# Designing a minibinder against a halobacterial DUF4352 protein

An asparagine flanked by two more asparagines ends a strand at this site on a DUF4352 domain-containing protein from Halobacteria. What should an 83-residue minibinder offer such a surface?

Target: MAGCSGTSESPGGGGNETVAAEDPSAGVTSRQSLRMTVGESVAGSEWTSIAAEYPREHFTLQSAQHEELSLGVDTTGDGTVNESFDESNVSGANNNAYSFNIGLDTGYELQQGDVVVVEYPAVDNPDEAGEYEVDLTLNDEQSATGTLSIQ

Starting binder: GLKLEFNTLYEAIDLKTGETKYLVVRKEGPIKYAELYDKNGNYEKRYEYEEIDIDSFKDGTVILTPRDPNDSPLRIARPLKEV

Co-folded model of the target and the binder:
């Protein structure tokens, strides 16, 4: 944004990235922040799942207790979560070394333009700095790819 | 709920046989794997971390499932110690 001050944009990767590590250093374990804007294919449906697939040879996902997950919706697109969910809304969490799938019972009807916001507690960053692609899937229907910078 | 931590020894239950087993998921630099020990503490098997799935359920149950269908799923019972 030209001439802007007060934006949520940050030096390390911006505030609205589809995927970001809280600590993007190579070789560390970091909390992950994942965002997906709700499109036409899932709008009108309850939010029932969120999944991510990381590059297999580069990342390692740790298991997550349900209460360690942060789950919410930014209903206005301004970067602020307005609808929050907790472990009572998690029906199950699965992970393997490179992916996770979280099943949800939110009762929340997704609206086009909502941004689902998810934090996963522990992912081991690769040992090498670089740009990595992470695939996200909302409700097993809407997909997006984010670029994760490791420094 | 129960969390499966790296480098922690767990008591586990073999879901096909009901037998007590011991399990550790190790992280040694870039190398990550699970080691399985029988009820007497003898080494049985090693899984690369990429060859297992971990499910965490609402009631606090945690199940580790090897991708090889010939191997038993393991219900993680309790932590014993860090290793």
């Amino acid at each position: 944004m030209a001439g802007c001050s007060g934006t949520s944009e940050s030096p390390g990767g911006g505030g609205n990235e589809t995927v970001a590590a809280e600590d993007p250093s190579a070789g560390v374990t970091s909390r992950q922040s994942l965002r997906m804007t709700v499109g036409e294919s899932v709008a009108g449906s309850e939010w029932t799942s969120i999944a991510a697939e990381y590059p297999r040879e580069h990342f390692t996902l740790q298991s997550a207790q349900h209460e360690e997950l942060s789950l919410g919706v930014d209903t206005t697109g301004d970067g602020t979560v307005n609808e929050s969910f907790d472990e009572s809304n998690v029906s199950g969490a699965n992970n393997n070394a490179y992916s996770f799938n979280i099943g949800l019972d939110t009762g929340y009807e997704l609206q086009q333009g909502d941004v689902v916001v998810v934090e996963y507690p522990a992912v081991d960053n690769p040992d090498e700095a670089g740009e990595y692609e992470v695939d996200l899937t909302l409700n097993d229907e809407q997909s997006a790819t984010g670029t994760l910078s490791i420094q | 709920g129960l969390k499966l931590e790296f480098n922690t020894l767990y008591e586990a239950i073999d879901l096909k046989t009901g037998e007590t087993k011991y399990l550790v998921v190790r992280k040694e630099g870039p190398i990550k794997y699970a080691e399985l020990y029988d009820k007497n503490g003898n080494y049985e098997k090693r899984y690369e971390y990429e060859e297992i799935d971990i499910d965490s359920f609402k009631d606090g149950t945690v199940i580790l499932t090897p991708r090889d269908p010939n191997d038993s799923p393991l219900r993680i019972a309790r932590p014993l110690k860090e290793v």

All structures and effects on binding here are computed, not measured. Each round makes substitutions in the current lead, the best binder so far.

## Round 1: K to R at position 27, I to V at 52, I to A at 54

Does this variant bind worse than the current lead?

Prediction: Yes, far worse.

Binder K27 starts in a salt bridge with target D124, while I54 rests against target S63 and pairs backbones with N95. Alanine may leave a gap there, but the variant has no reliable pose, so the cause is uncertain.

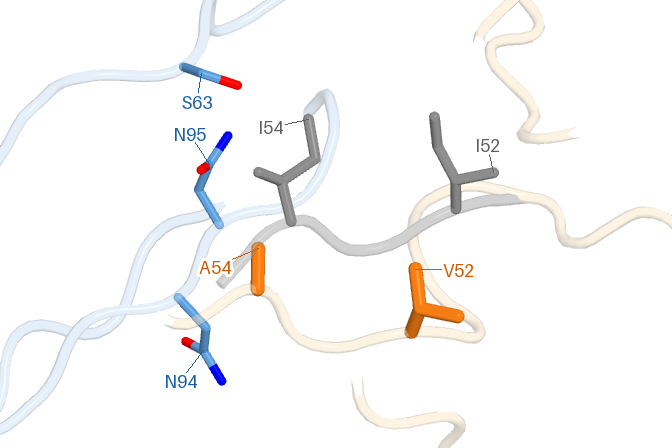
I to A at 54 and I to V at 52 near target S63, N94 and N95, with old side chains gray, new ones orange and target residues blue. Throughout, dashed lines are the polar contacts of just the one model drawn; the text counts only contacts that most of the models share.

## Round 2: K to P at position 3, F to I at 57, R to H at 67

Beneficial, detrimental or neutral?

Prediction: Strongly detrimental.

Proline cannot reproduce K3's salt bridge with target E68. Binder F57 only grazes target H66, and replacing R67 removes a positive charge near target R56. With no convincing placement, these effects cannot be separated.

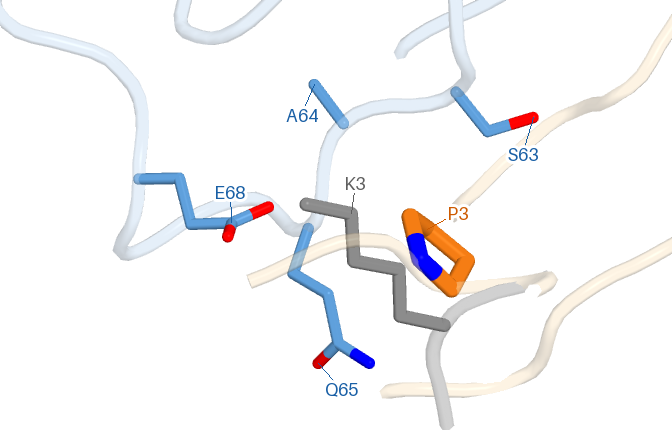
K to P at 3, with target S63, Q65 and E68.

## Round 3: E to K at position 50, K to R at 58

Which way does binding move?

Prediction: Sharply downward.

In the lead's loops, E50 lies against target A97, and K58 hydrogen-bonds to the target backbone at S88 and V90. Either charge reversal or arginine's broader tip could explain why no clear pose emerges.

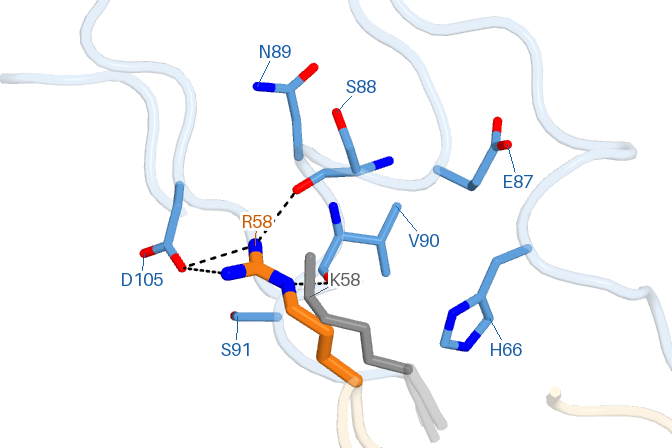
K to R at 58, with target S88, V90 and S91.

## Round 4: K to F at position 3, Y to D at 49, I to K at 54

How does this compare with the current lead?

Prediction: It probably falls far short.

Binder Y49 covers target T60 and A97 and hydrogen-bonds to the L61 backbone. Aspartate lacks that ring, position 54 gains a charge and position 3 loses one. The variant's placement is unresolved.

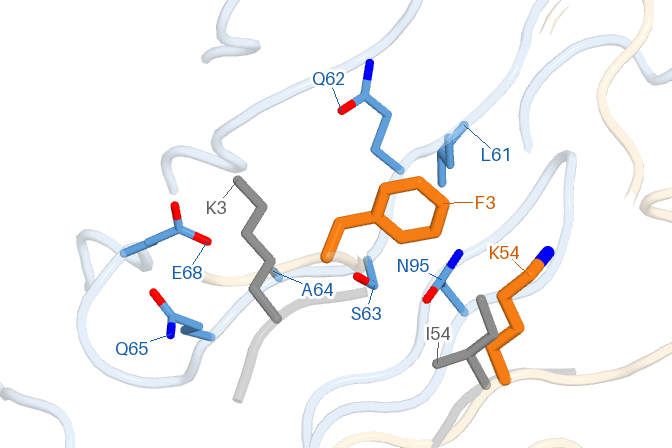
K to F at 3 and I to K at 54, laid onto the earlier pose near target S63, E68 and N95.

## Round 5: K to M at position 3, E to V at 50

Is binding weaker?

Prediction: Yes, much weaker.

Methionine keeps lysine's reach but cannot pair with target E68, and valine puts a shorter, uncharged side chain where E50 meets target A97. No dependable pose shows which matters.

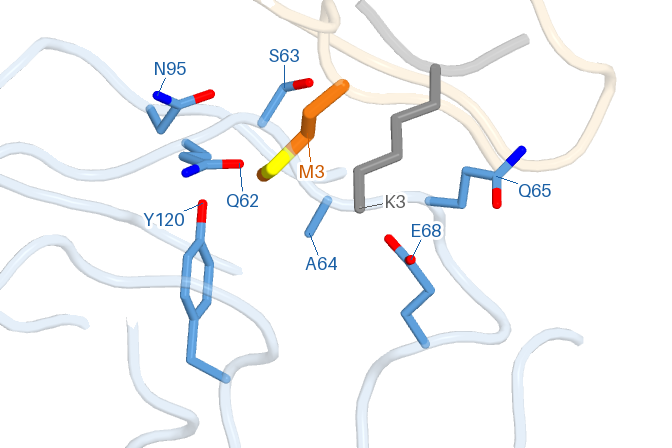
K to M at 3, laid onto the earlier pose near target Q65 and E68.

## Round 6: L to N at position 4

Which label fits: beneficial, detrimental or neutral?

Prediction: Neutral.

Position 4 loses its backbone hydrogen bond to target S63, and K3 leaves target Q65 and E68. Binder G1, L2 and E5 form new bonds to target A64 and S63, which may compensate. The starting design stays.

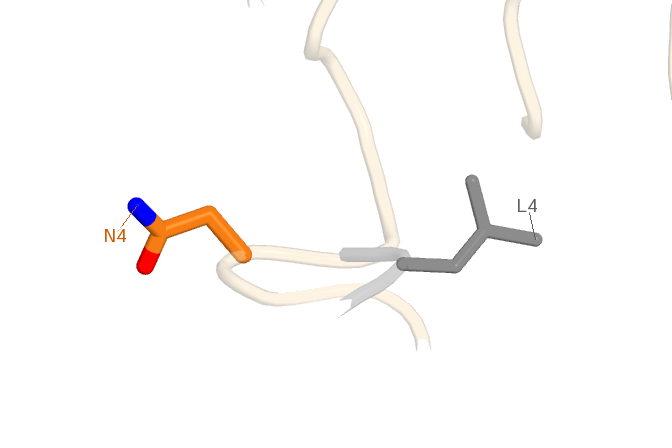
L to N at 4, with the old binder laid onto the new pose.

## Round 7: D to E at position 53

Does binding go up or down?

Prediction: Up, by a wide margin.

On the binder's contacting strand, D53 hydrogen-bonds to target N96. Glutamate, one carbon longer, bonds to both N94 and N96 and packs against N96, while binder Y49 gains a bond to target N95. The extra reach seems to suit these amide side chains. This becomes the current lead.

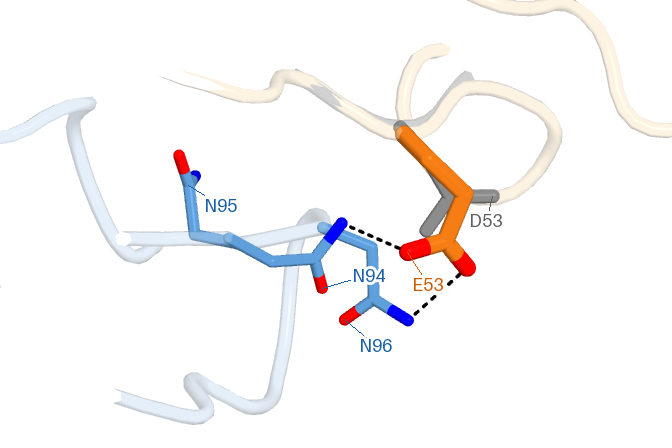
D to E at 53, with target N94, N95 and N96.

## Round 8: E to Q at position 53

How does glutamine measure up?

Prediction: It probably underperforms the current lead.

Q53 touches target N94 but loses both of glutamate's hydrogen bonds, and binder D55 loses its bond to N94. Length alone seems insufficient: a carboxylate is a stronger acceptor for asparagine's amide hydrogens. E53 stays.

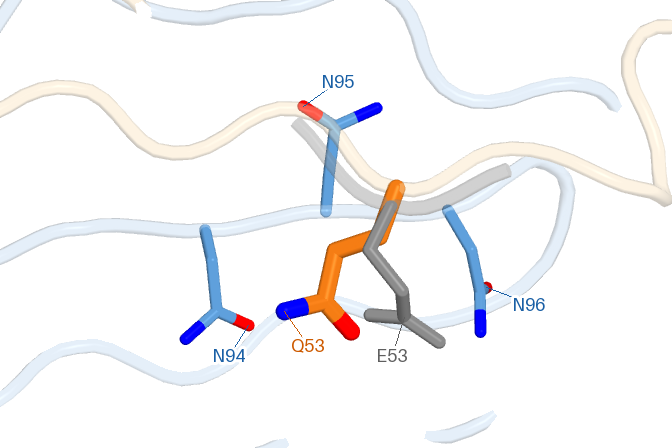
E to Q at 53, with target N94, N95 and N96.

## Round 9: L to V at position 15

Does valine weaken binding?

Prediction: No, it is about equivalent.

Neither side chain makes lasting contact with the target from this binder loop. L15 is retained.

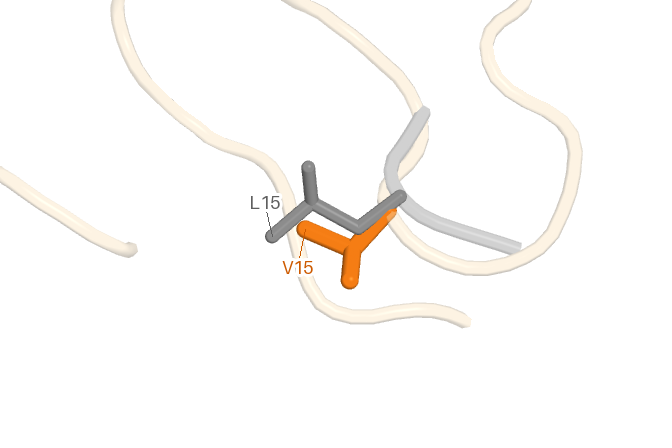
L to V at 15, with no target residue nearby.

## Round 10: L to M at position 4, F to L at 6, E to D at 50

Is this set helpful, harmful or neutral?

Prediction: Very harmful.

In the lead, L4's backbone bonds to target S63, F6 lies on T60 and Q62, and E50 meets A97. Losing the ring or shortening the acid could matter, but the variant cannot be placed reliably.

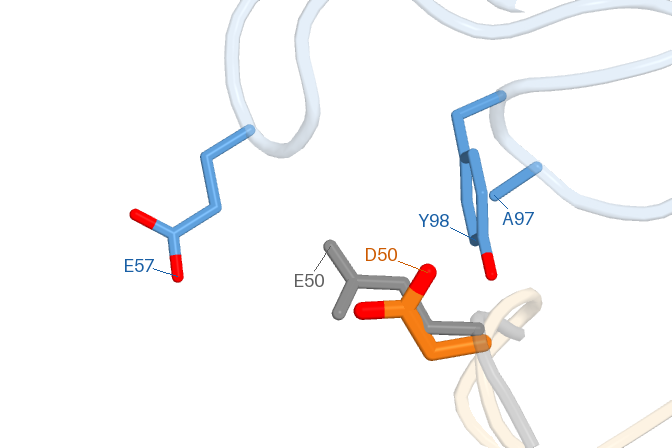
E to D at 50, with target E57, A97 and Y98.

## Round 11: L to I at position 4, I to V at 52, D to S at 55

Where does binding go?

Prediction: Upward.

Binder I4 keeps the backbone bond to target S63, and V52 only brushes the target. S55's hydroxyl can preserve the hydrogen bond to target N94, though with less packing, while binder E53 loses its bond there. These contacts do not explain the gain. All three substitutions enter the current lead.

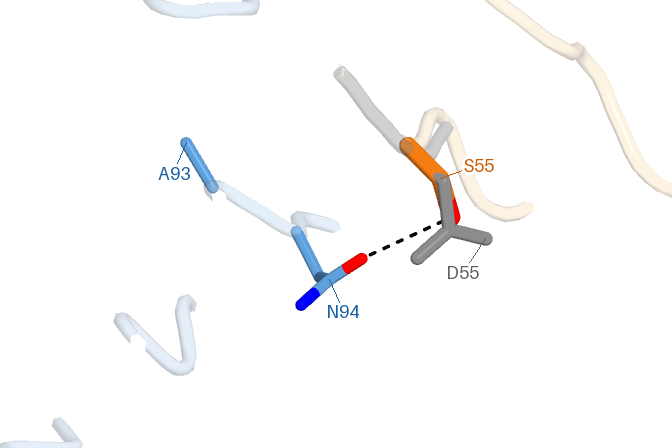
D to S at 55, with target A93 and N94.

## Round 12: K to H at position 3, F to Y at 6

How does this pair fare against the current lead?

Prediction: It probably does far worse.

Binder H3 trades the salt bridge with target E68 for a hydrogen bond to Q62, and Y6 moves from Q62 to D124. Binder Y49 loses its bonds to target L61 and N95, and K58 its bond to V90. The new contacts apparently cannot make up for this.

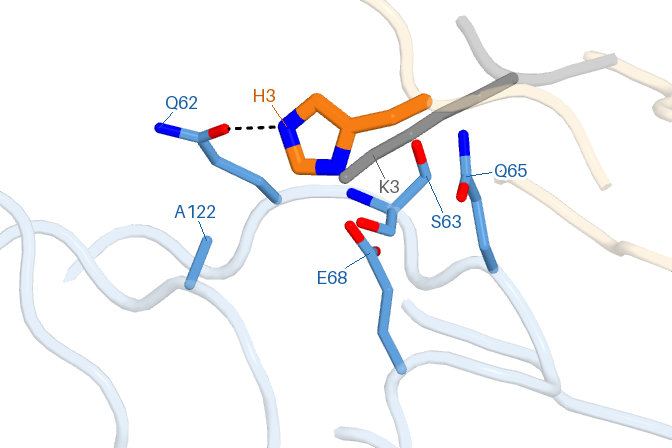
K to H at 3, with target Q62, Q65 and E68.

## Round 13: K to L at position 32, I to Y at 54, S to L at 56

Is this a weaker binder?

Prediction: Yes, considerably.

Leucine cannot replace K32's bonds to target T60 and D124. Binder I54 and S56 pair backbones with target N95 and A93, and bulkier side chains might crowd that pairing. No trustworthy pose confirms either idea.

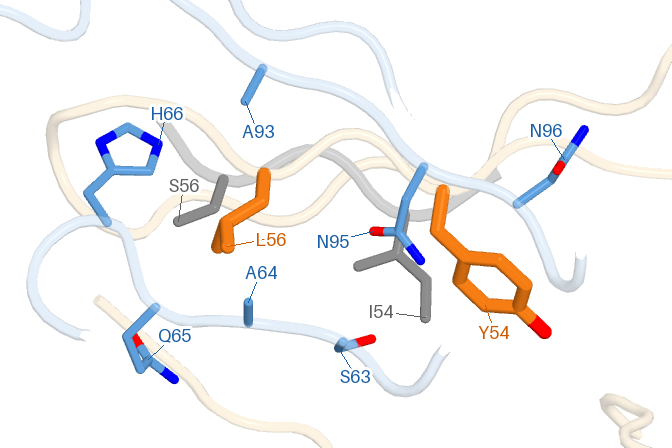
S to L at 56 and I to Y at 54, with target S63, H66, A93 and N95.

## Round 14: E to D at position 28, Y to W at 47

Would you call this beneficial, detrimental or neutral?

Prediction: Beneficial.

Neither position steadily touches the target, before or after. Binder K27 now packs against target T60 and D124, while K32 stops packing against T60, so the effect may be indirect. Both substitutions join the current lead.

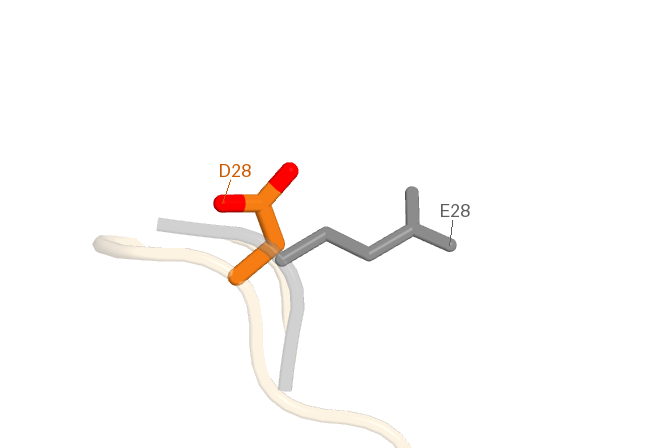
E to D at 28, with no target residue nearby.

## Round 15: Y to W at position 49

In which direction does binding shift?

Prediction: Steeply downward.

Tryptophan keeps contact with target A97 but gives up T60 and the hydrogen bonds to L61 and N95. Binder K27 and K58 also lose contacts. Tyrosine's narrower ring and hydroxyl seem better suited to linking these two target segments.

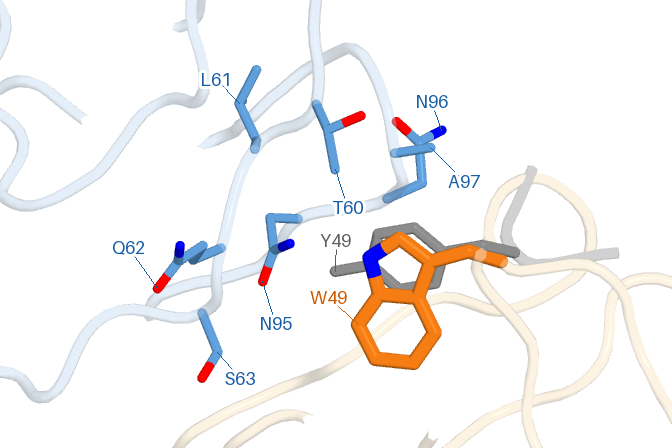
Y to W at 49, with target T60, L61, N95 and A97.

## Round 16: F to L at position 6, K to R at 27, Y to W at 49

How does this trio compare with the current lead?

Prediction: It probably trails far behind.

Binder L6 leaves target T60 and Q62, and R27 keeps the D124 salt bridge but loses its packing. W49 bonds to the target's L61 backbone here, yet still misses T60 and N95. Tryptophan alone is already costly, so the others' share is unclear.

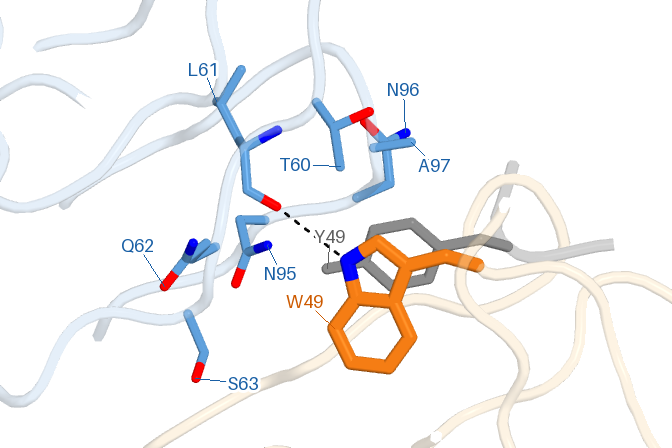
Y to W at 49 in this combination, with target T60, L61, N95 and A97.

## Round 17: E to D at position 50, I to L at 54

Does binding suffer?

Prediction: Yes, greatly.

The lead's E50 now forms a salt bridge with target R56 and packs against A97 and Y98; the shorter D50 keeps only the bridge. L54 holds the backbone pairing with target N95 but loses S63. Both changes sacrifice packing, a plausible cause.

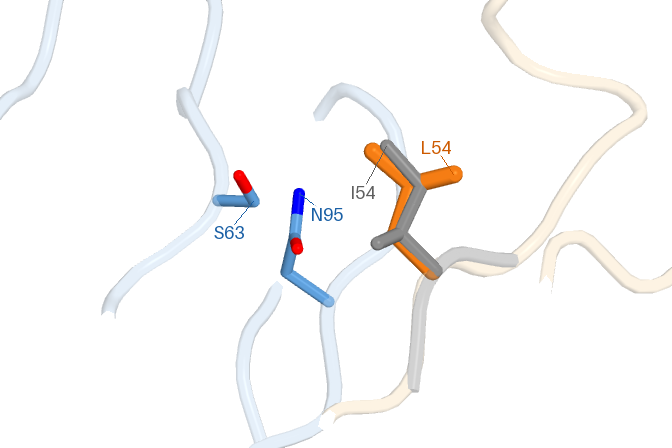
I to L at 54, with target S63 and N95.

## Round 18: K to R at position 3, E to R at 50, K to E at 58

Is the effect beneficial, detrimental or neutral?

Prediction: Heavily detrimental.

Binder R3 still pairs with target E68, but R50 loses the salt bridge with target R56. E58 touches target S91 and cannot donate lysine's hydrogen bonds to S88 and V90. The charge reversals are likely suspects, though neither is tested alone.

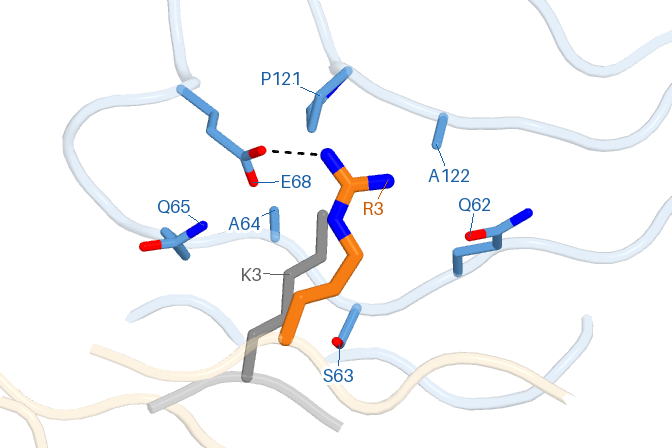
K to R at 3, with target S63, Q65 and E68.

## What does this target want?

The best design comes from round 14 and carries I4, D28, W47, V52, E53 and S55. It is predicted to bind far better than the start, with a confidently modelled interface.

Final binder: GLKIEFNTLYEAIDLKTGETKYLVVRKDGPIKYAELYDKNGNYEKRWEYEEVEISSFKDGTVILTPRDPNDSPLRIARPLKEV

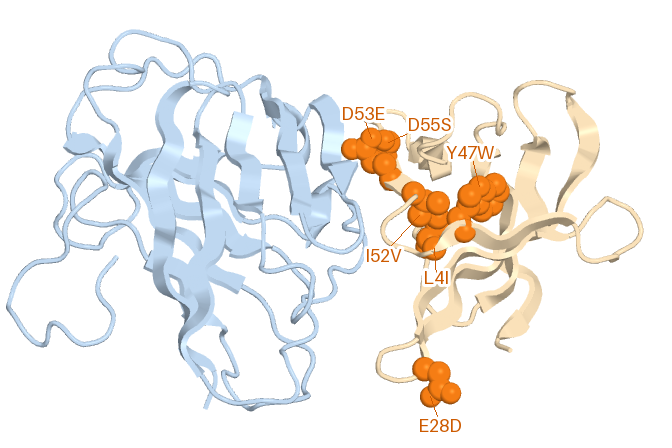
The final complex, with the target pale blue, the binder pale orange and changed side chains as orange spheres.

The predictions favor a binder strand that pairs with target A93 and N95, using isoleucine at 54 and a small residue at 56, with a hydrogen-bonding side chain at 55 for target N94. Single substitutions give the firmest lessons: tyrosine over tryptophan at 49, and glutamate over aspartate or glutamine at 53, although E53 is not among the final model's steady contacts.

More tentatively, they favor lysines at binder positions 3, 27, 32 and 58, facing target E68, D124, T60 and the S88 and V90 backbone, respectively. They also favor phenylalanine at 6 against target T60 and Q62, and glutamate at 50 against target R56, A97 and Y98. Avoid reversing those charges or reshaping the side chains at 49 and 54; even conservative swaps there appear in variants predicted to bind far worse.